# Mutating a minibinder against a Cryobacterium MORN repeat protein

A tryptophan on a β-strand is the most distinctive residue of this site, lying among other aromatic side chains and several charged ones. The target was a MORN repeat-containing protein from Cryobacterium, and the design was a 74-residue minibinder. Nothing was measured in a lab: every structure and every effect below was a computed prediction.

Target sequence: MPQLNDDHRPGGEHTERYADGGIKATGHRVNGELEGYWEWFRKDGSKMRSGYFSHSVQVGEWITYNRSSEPHKTTQLKPPPATG

Starting binder: MTIIIYIIRKGHRLRITVNISRLKKKGQTLFELSIYNKNTGDAMSVAFKSSLPKSKQMAFLFKRIRKEVKDFLQ

Here is the predicted structure of the unmutated complex.
């Protein structure tokens, strides 16, 4: 199985952690901008929010979760306007 | 810039910190909000771009902050 492209990344995967080591946020940055799927977690480990970025703009489906990590609210966000 | 917001929820006074980062890039301003609840320790980030003039950006920024804090506290 080919492994995709981990030999050089100016940005890449980002994991942010609370002081106790639990995950706060995971996702990718490209040239300092948020890109692709991102997730946030509460201090107790429950899922808080997830969604997609395109060049640091929220796009697509965004979900807020309750403290049992079940979807509570879903929002559809527009893609950014096309240039030109 | 940093703002502190106090909100009463279910009989508790919550202290919410919002750090606002701003970066100009190719005619746009990238905003990043870092939102922190002191009472629970929860934290979240939100990012967005704007090409509006500065005077209009501040009004939209504060409106966005209110919405994001509300959603954060769900």
């Amino acid at each position: 199985m080919p492994q995709l492209n981990d030999d050089h990344r100016p940005g890449g995967e980002h994991t942010e952690r609370y002081a106790d080591g639990g995950i706060k946020a995971t996702g990718h940055r490209v040239n300092g901008e948020l890109e692709g799927y991102w997730e946030w977690f509460r201090k107790d480990g429950s899922k808080m929010r997830s969604g997609y970025f395109s060049h640091s703009v929220q796009v697509g489906e965004w979900i807020t979760y309750n403290r049992s990590s079940e979807p509570h609210k879903t929002t559809q966000l527009k893609p950014p306007p096309a240039t030109g | 810039m940093t703002i502190i917001i106090y909100i009463i929820r279910k009989g508790h006074r919550l202290r919410i910190t919002v750090n606002i980062s701003r970066l100009k890039k190719k005619g746009q301003t990238l905003f990043e909000l870092s939102i922190y609840n002191k009472n629970t320790g929860d934290a979240m980030s939100v990012a967005f771009k704007s090409s509006l003039p500065k005077s209009k950006q501040m009004a939209f920024l504060f409106k966005r902050i209110r919405k994001e804090v509300k959603d954060f506290l769900q």

## Step 1: S45→P and E68→A

Binder S45, on strand 4, grazed that tryptophan, target W40, while E68 on the binder's helix formed a salt bridge with target R49. Against the starting design, the pair likely lost on binding and was dropped. No reliable complex emerged. Proline may have disturbed the strand, and alanine cannot form the salt bridge, but the two effects were not separated.

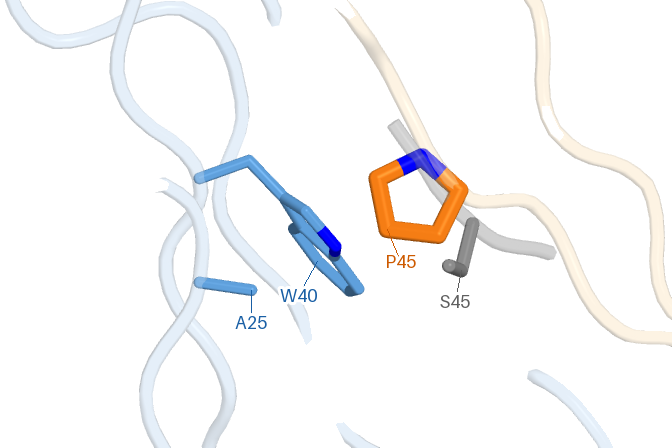
S45→P near target A25 and W40, with the old side chain gray, the new one orange and target residues blue. Each close-up shows one of several predicted models, with close polar atoms joined by dashes; a bond that most other predictions lack is treated as absent in the text.

## Step 2: D42→S and K49→R

On strand 4, binder D42 rested against target R42 and hydrogen-bonded to the target's K43 backbone. Binder K49 engaged the target through a salt bridge to E33, a hydrogen bond to the H55 backbone and contact with V57. Introducing both mutations sharply decreased predicted affinity, so neither stayed. The binder's placement became uncertain, perhaps because both ends of the strand's contact were disturbed together.

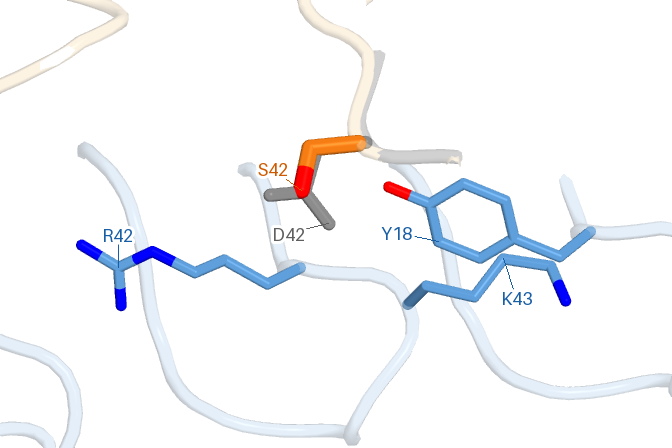
D42→S overlaid on the earlier pose, with target Y18, R42 and K43.

## Step 3: S45→T

Binder S45 only brushed target W40. For threonine here, binding was expected to rise, and this became the best design so far. T45 packed against W40, its extra methyl group probably giving the indole ring more nonpolar surface. Threonine also suits β-strands.

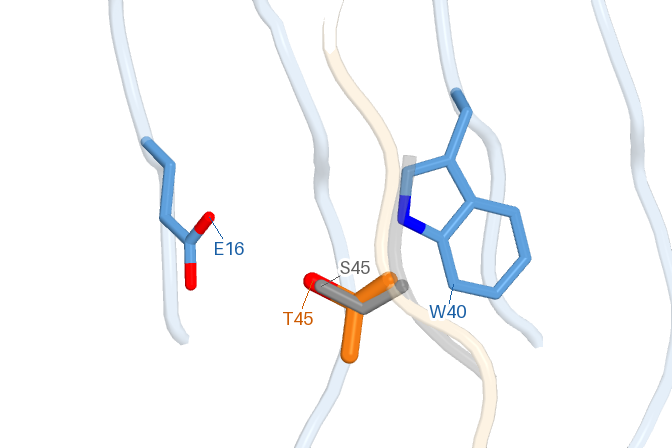
S45→T beside target E16 and W40.

## Step 4: A47→T

Binder A47, on strand 4, nestled against target F53 and S56. With threonine there, the complex was predicted to be much less stable, so alanine stayed. No dependable arrangement was found. A branched side chain bearing a hydroxyl may fit poorly beside that aromatic ring.

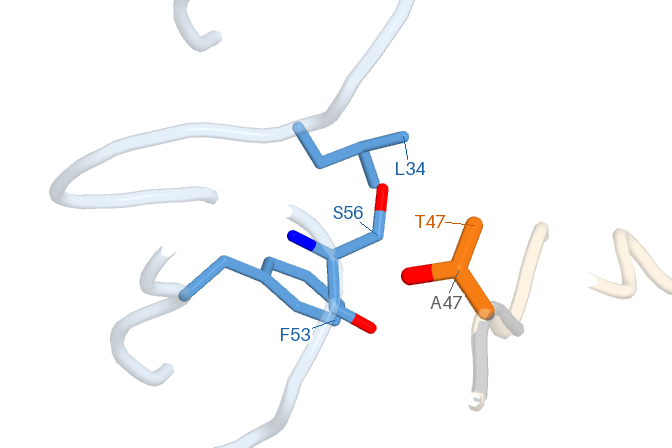
A47→T overlaid on the earlier pose, with target L34, F53 and S56.

## Step 5: A47→D and K49→M

Binder A47 touched target F53 and S56, while K49 reached target E33, H55 and V57. The variant was modelled as a far worse binder than the best design so far and was discarded. It could not be placed with confidence. Burying a carboxylate beside F53 would be costly, and methionine cannot pair with E33, so either could have contributed.

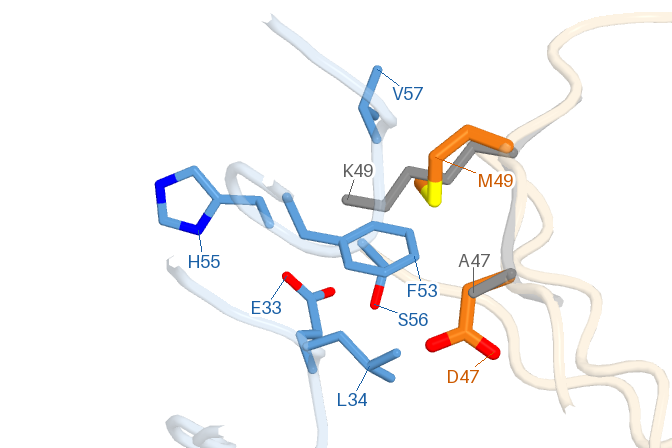
A47→D and K49→M overlaid on the earlier pose, with target E33, L34, F53, H55, S56 and V57.

## Step 6: T40→E and E68→D

Binder loop residue T40 skimmed target K43 and R67, and E68 paired with target R49. Against the best design so far, these mutations likely lost on binding and were dropped. Yet E40 gained a salt bridge to R67, and D68 kept the one to R49. The contacts did not explain the loss, though aspartate generally suits helices less than glutamate does.

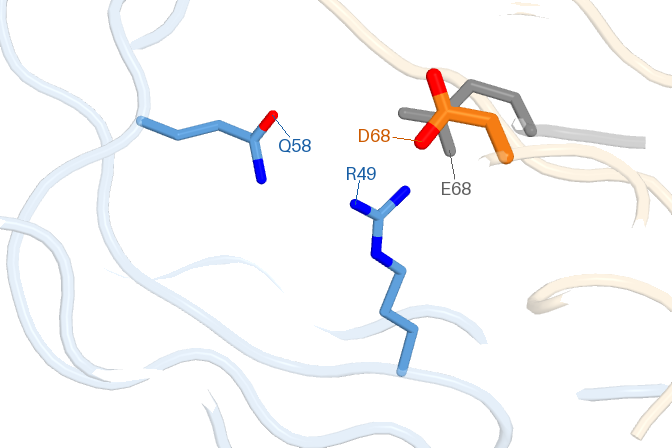
E68→D with target R49 and Q58.

## Step 7: K25→Y

Binder K25, in a loop, made glancing contact with target N31 and E33. Introducing tyrosine greatly decreased computed affinity, so lysine stayed. No trustworthy pose remained, and such light original contacts offered little explanation for so large an effect.

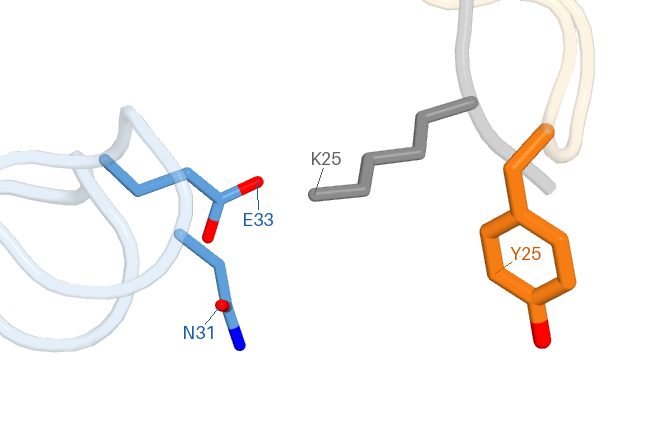
K25→Y overlaid on the earlier pose, with target N31 and E33.

## Step 8: N37→D

Binder N37, on strand 3, had no consistent contact with the target. For aspartate, binding was expected to hold, and the mutation was not carried forward. D37 found no partner either, which probably explained why the charge was tolerated.

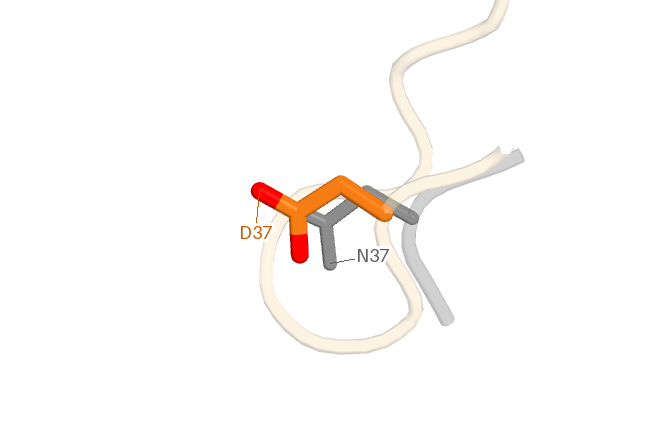
N37→D, with no target residue close enough to draw.

## Step 9: F48→S

Binder F48, on strand 4, lightly touched target S56. With serine in its place, the complex was predicted to be less stable, so phenylalanine stayed. S48 still brushed S56, but binder T45 lost its packing against target W40. The large ring may have helped hold the strand in position.

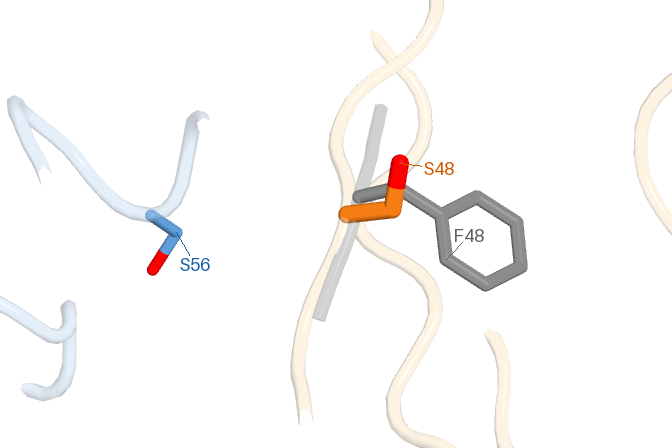
F48→S next to target S56.

## Step 10: E32→V

Binder E32, on strand 3, formed a salt bridge with target R29. The valine variant was modelled as a much poorer binder than the best design so far and was set aside. It gave no convincing complex. The cause could have been the loss of negative charge or the arrival of a branched, nonpolar group, and not necessarily the bridge itself.

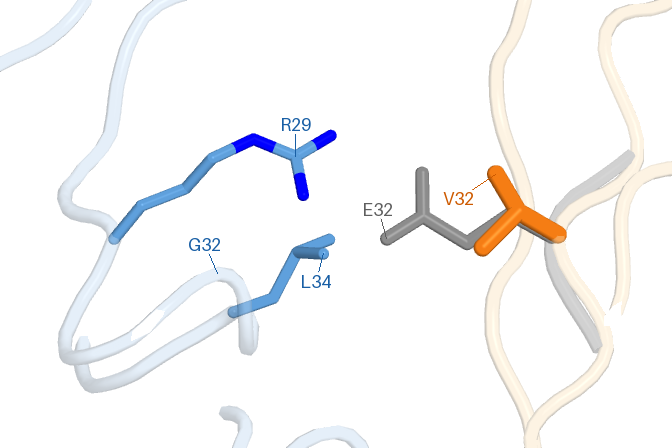
E32→V overlaid on the earlier pose, with target R29, G32 and L34.

## Step 11: V46→L and A47→P

On strand 4, binder V46 just reached target R49, and A47 lay against target F53 and S56. Against the best design so far, this pair likely won on binding, and both were kept.

L46 packed against target W40 and W62, while P47 retained alanine's contacts and added target L34. Binder T45 exchanged its packing on W40 for a backbone hydrogen bond to it, and binder Q74 met target H72. The binder lost E32's salt bridge to target R29 and R64's hydrogen bond to target Q58. Fuller coverage of the nonpolar patch probably outweighed those losses, though neither mutation could be credited alone.

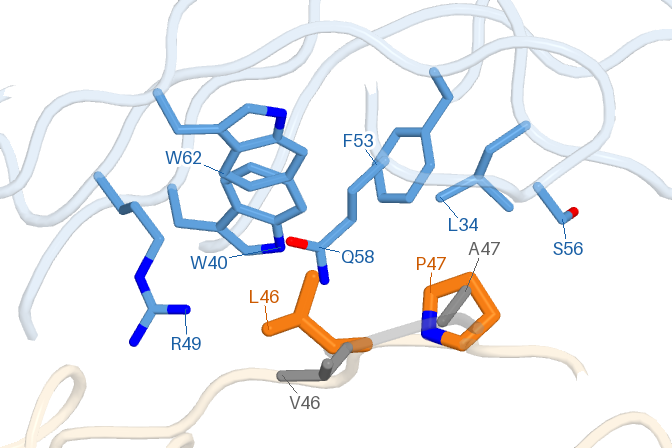
V46→L and A47→P with target L34, W40, R49, F53, S56, Q58 and W62.

## Step 12: E32→D

By now, binder E32 only grazed target R29. Introducing aspartate increased predicted affinity, and it was kept. D32 made no steady target contact, but binder R64 regained its hydrogen bond to target Q58, so the benefit may have been indirect. Taken with the valine result, this suggested that an acidic or polar side chain mattered more here than a direct bridge.

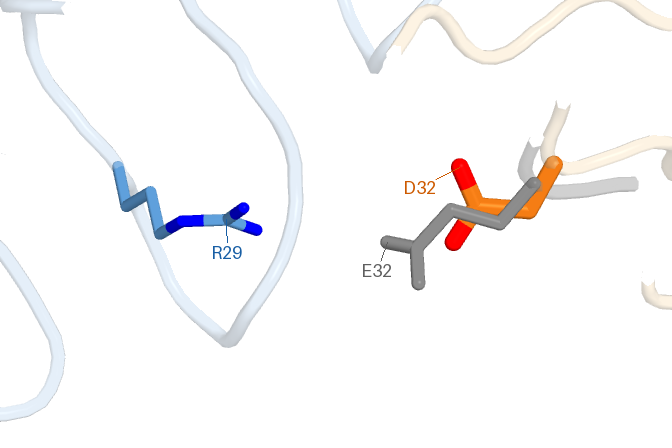
E32→D with target R29.

## Step 13: H12→R and D42→E

Binder H12, on strand 2, had no lasting target contact, while D42 engaged target R42 and the K43 backbone. For this pair, binding was expected to fall, and both were dropped. R12 found no partner. E42 kept the old contacts, adding packing on target K43 and a salt bridge to target R67. However, binder K67 came close to target R49, and repulsion between those positive charges may have offset the gains.

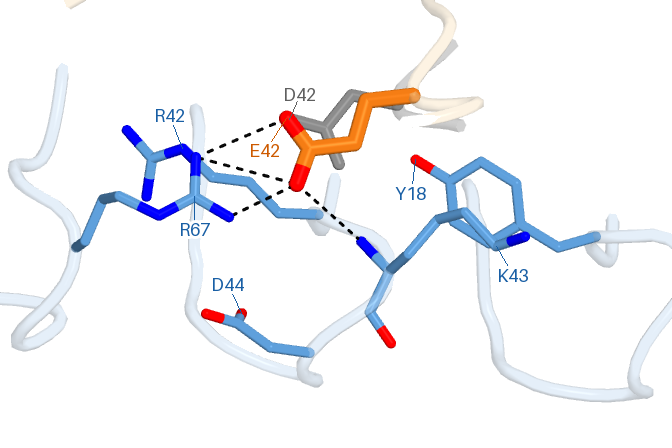
D42→E with target Y18, R42, K43, D44 and R67.

## Step 14: D42→A and E68→Y

Binder D42 held the target's R42–K43 loop, and E68 paired with target R49. With both mutations, the complex was predicted to be far less stable, so neither stayed. The pose was unreliable. Removing two carboxylates facing basic residues plausibly cost both attraction and hydrogen bonding.

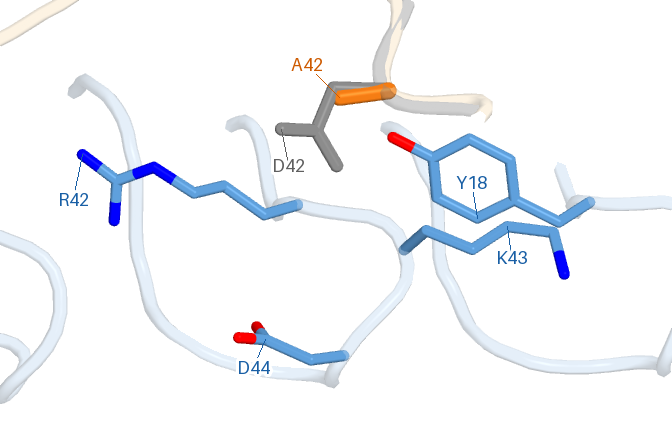
D42→A overlaid on the earlier pose, with target Y18, R42, K43 and D44.

## Step 15: T40→V and D42→A

Binder T40 skimmed target K43, whose backbone hydrogen-bonded to binder D42. This variant was modelled as a far weaker binder than the best design so far and was rejected. No confident placement emerged. Every variant lacking an acid at binder position 42 had fared very poorly, which implicated the carboxylate, although each carried a second mutation.

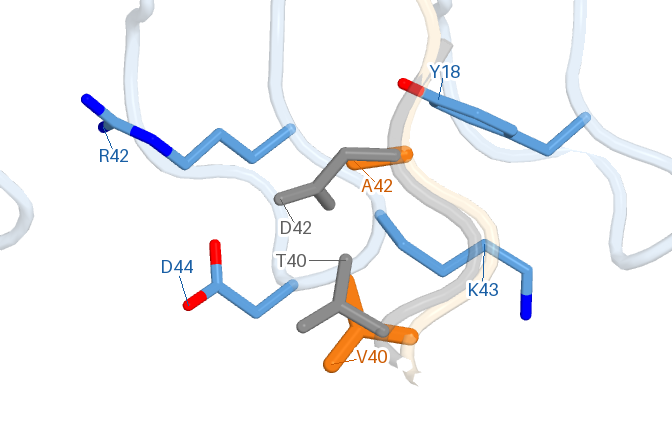
T40→V and D42→A overlaid on the earlier pose, with target Y18, R42, K43 and D44.

## Step 16: K25→Q

Binder K25 no longer made regular contact with the target. Against the best design so far, glutamine likely tied on binding and was not adopted. Q25 also lacked a steady partner, so positive charge seemed dispensable here. Tyrosine's earlier result may have reflected its bulky ring or the different background.

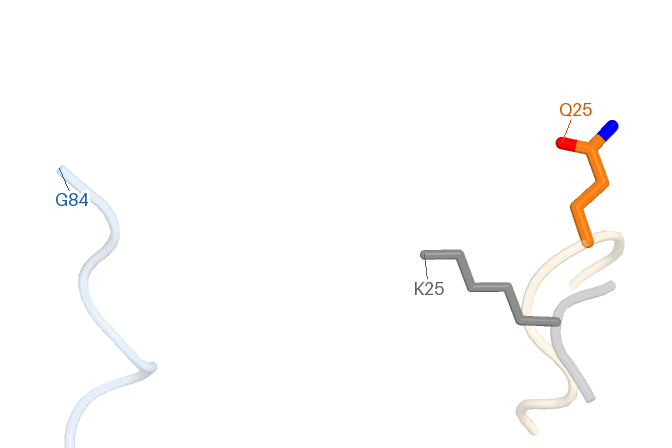
K25→Q with target G84.

## Step 17: A43→K and M44→K

On strand 4, binder A43 made a backbone hydrogen bond to target Y18 and touched target K24. Binder M44 lay against target W40, M48 and R49. Introducing two lysines steeply decreased predicted affinity, and they were discarded. The binder had no well-defined position, probably because positive charges near K24 and R49 were repelled, or because methionine's nonpolar packing was lost.

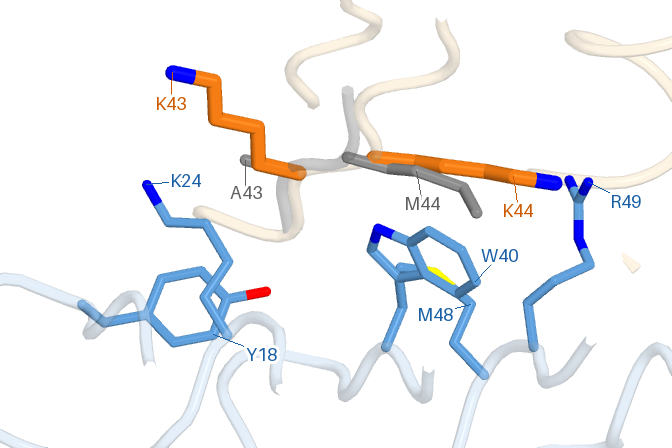
A43→K and M44→K overlaid on the earlier pose, with target Y18, K24, W40, M48 and R49.

## What this target wants from a binder

The best design overall came from step 12. It carried E32→D, S45→T, V46→L and A47→P, and was predicted to bind far better than the start.

Final binder: MTIIIYIIRKGHRLRITVNISRLKKKGQTLFDLSIYNKNTGDAMTLPFKSSLPKSKQMAFLFKRIRKEVKDFLQ

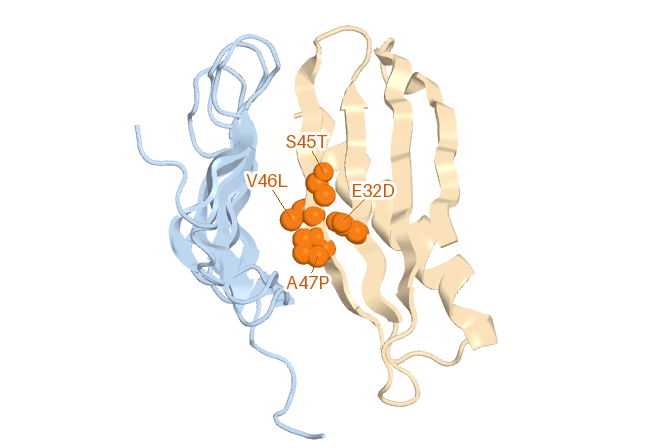
The final complex, with the target pale blue, the binder pale orange and side chains that differ from the start as orange spheres.

The predictions favored a nonpolar center on binder strand 4. M44 and L46 both covered target W40, L46 also reached target F53 and W62, and P47 met target L34 and F53. Binder A43 and T45 supplied backbone hydrogen bonds, and phenylalanine at binder position 48 seemed to support the strand.

Around that center, the favored design set acids against basic target residues: binder D42 at the target's R42–K43 loop, E68 at target R49 and D71 at target K73. Binder K49 and R64 added hydrogen bonds, F72 and Q74 added packing, and aspartate was preferred at binder position 32.

The predictions argued against lysines at binder positions 43 and 44, threonine or aspartate at 47, valine at 32, tyrosine at 25, and removing the acids at 42 and 68, though several of these were tested only in pairs. An extra salt bridge was no guarantee either: both variants that gained one to target R67 were predicted to bind less well.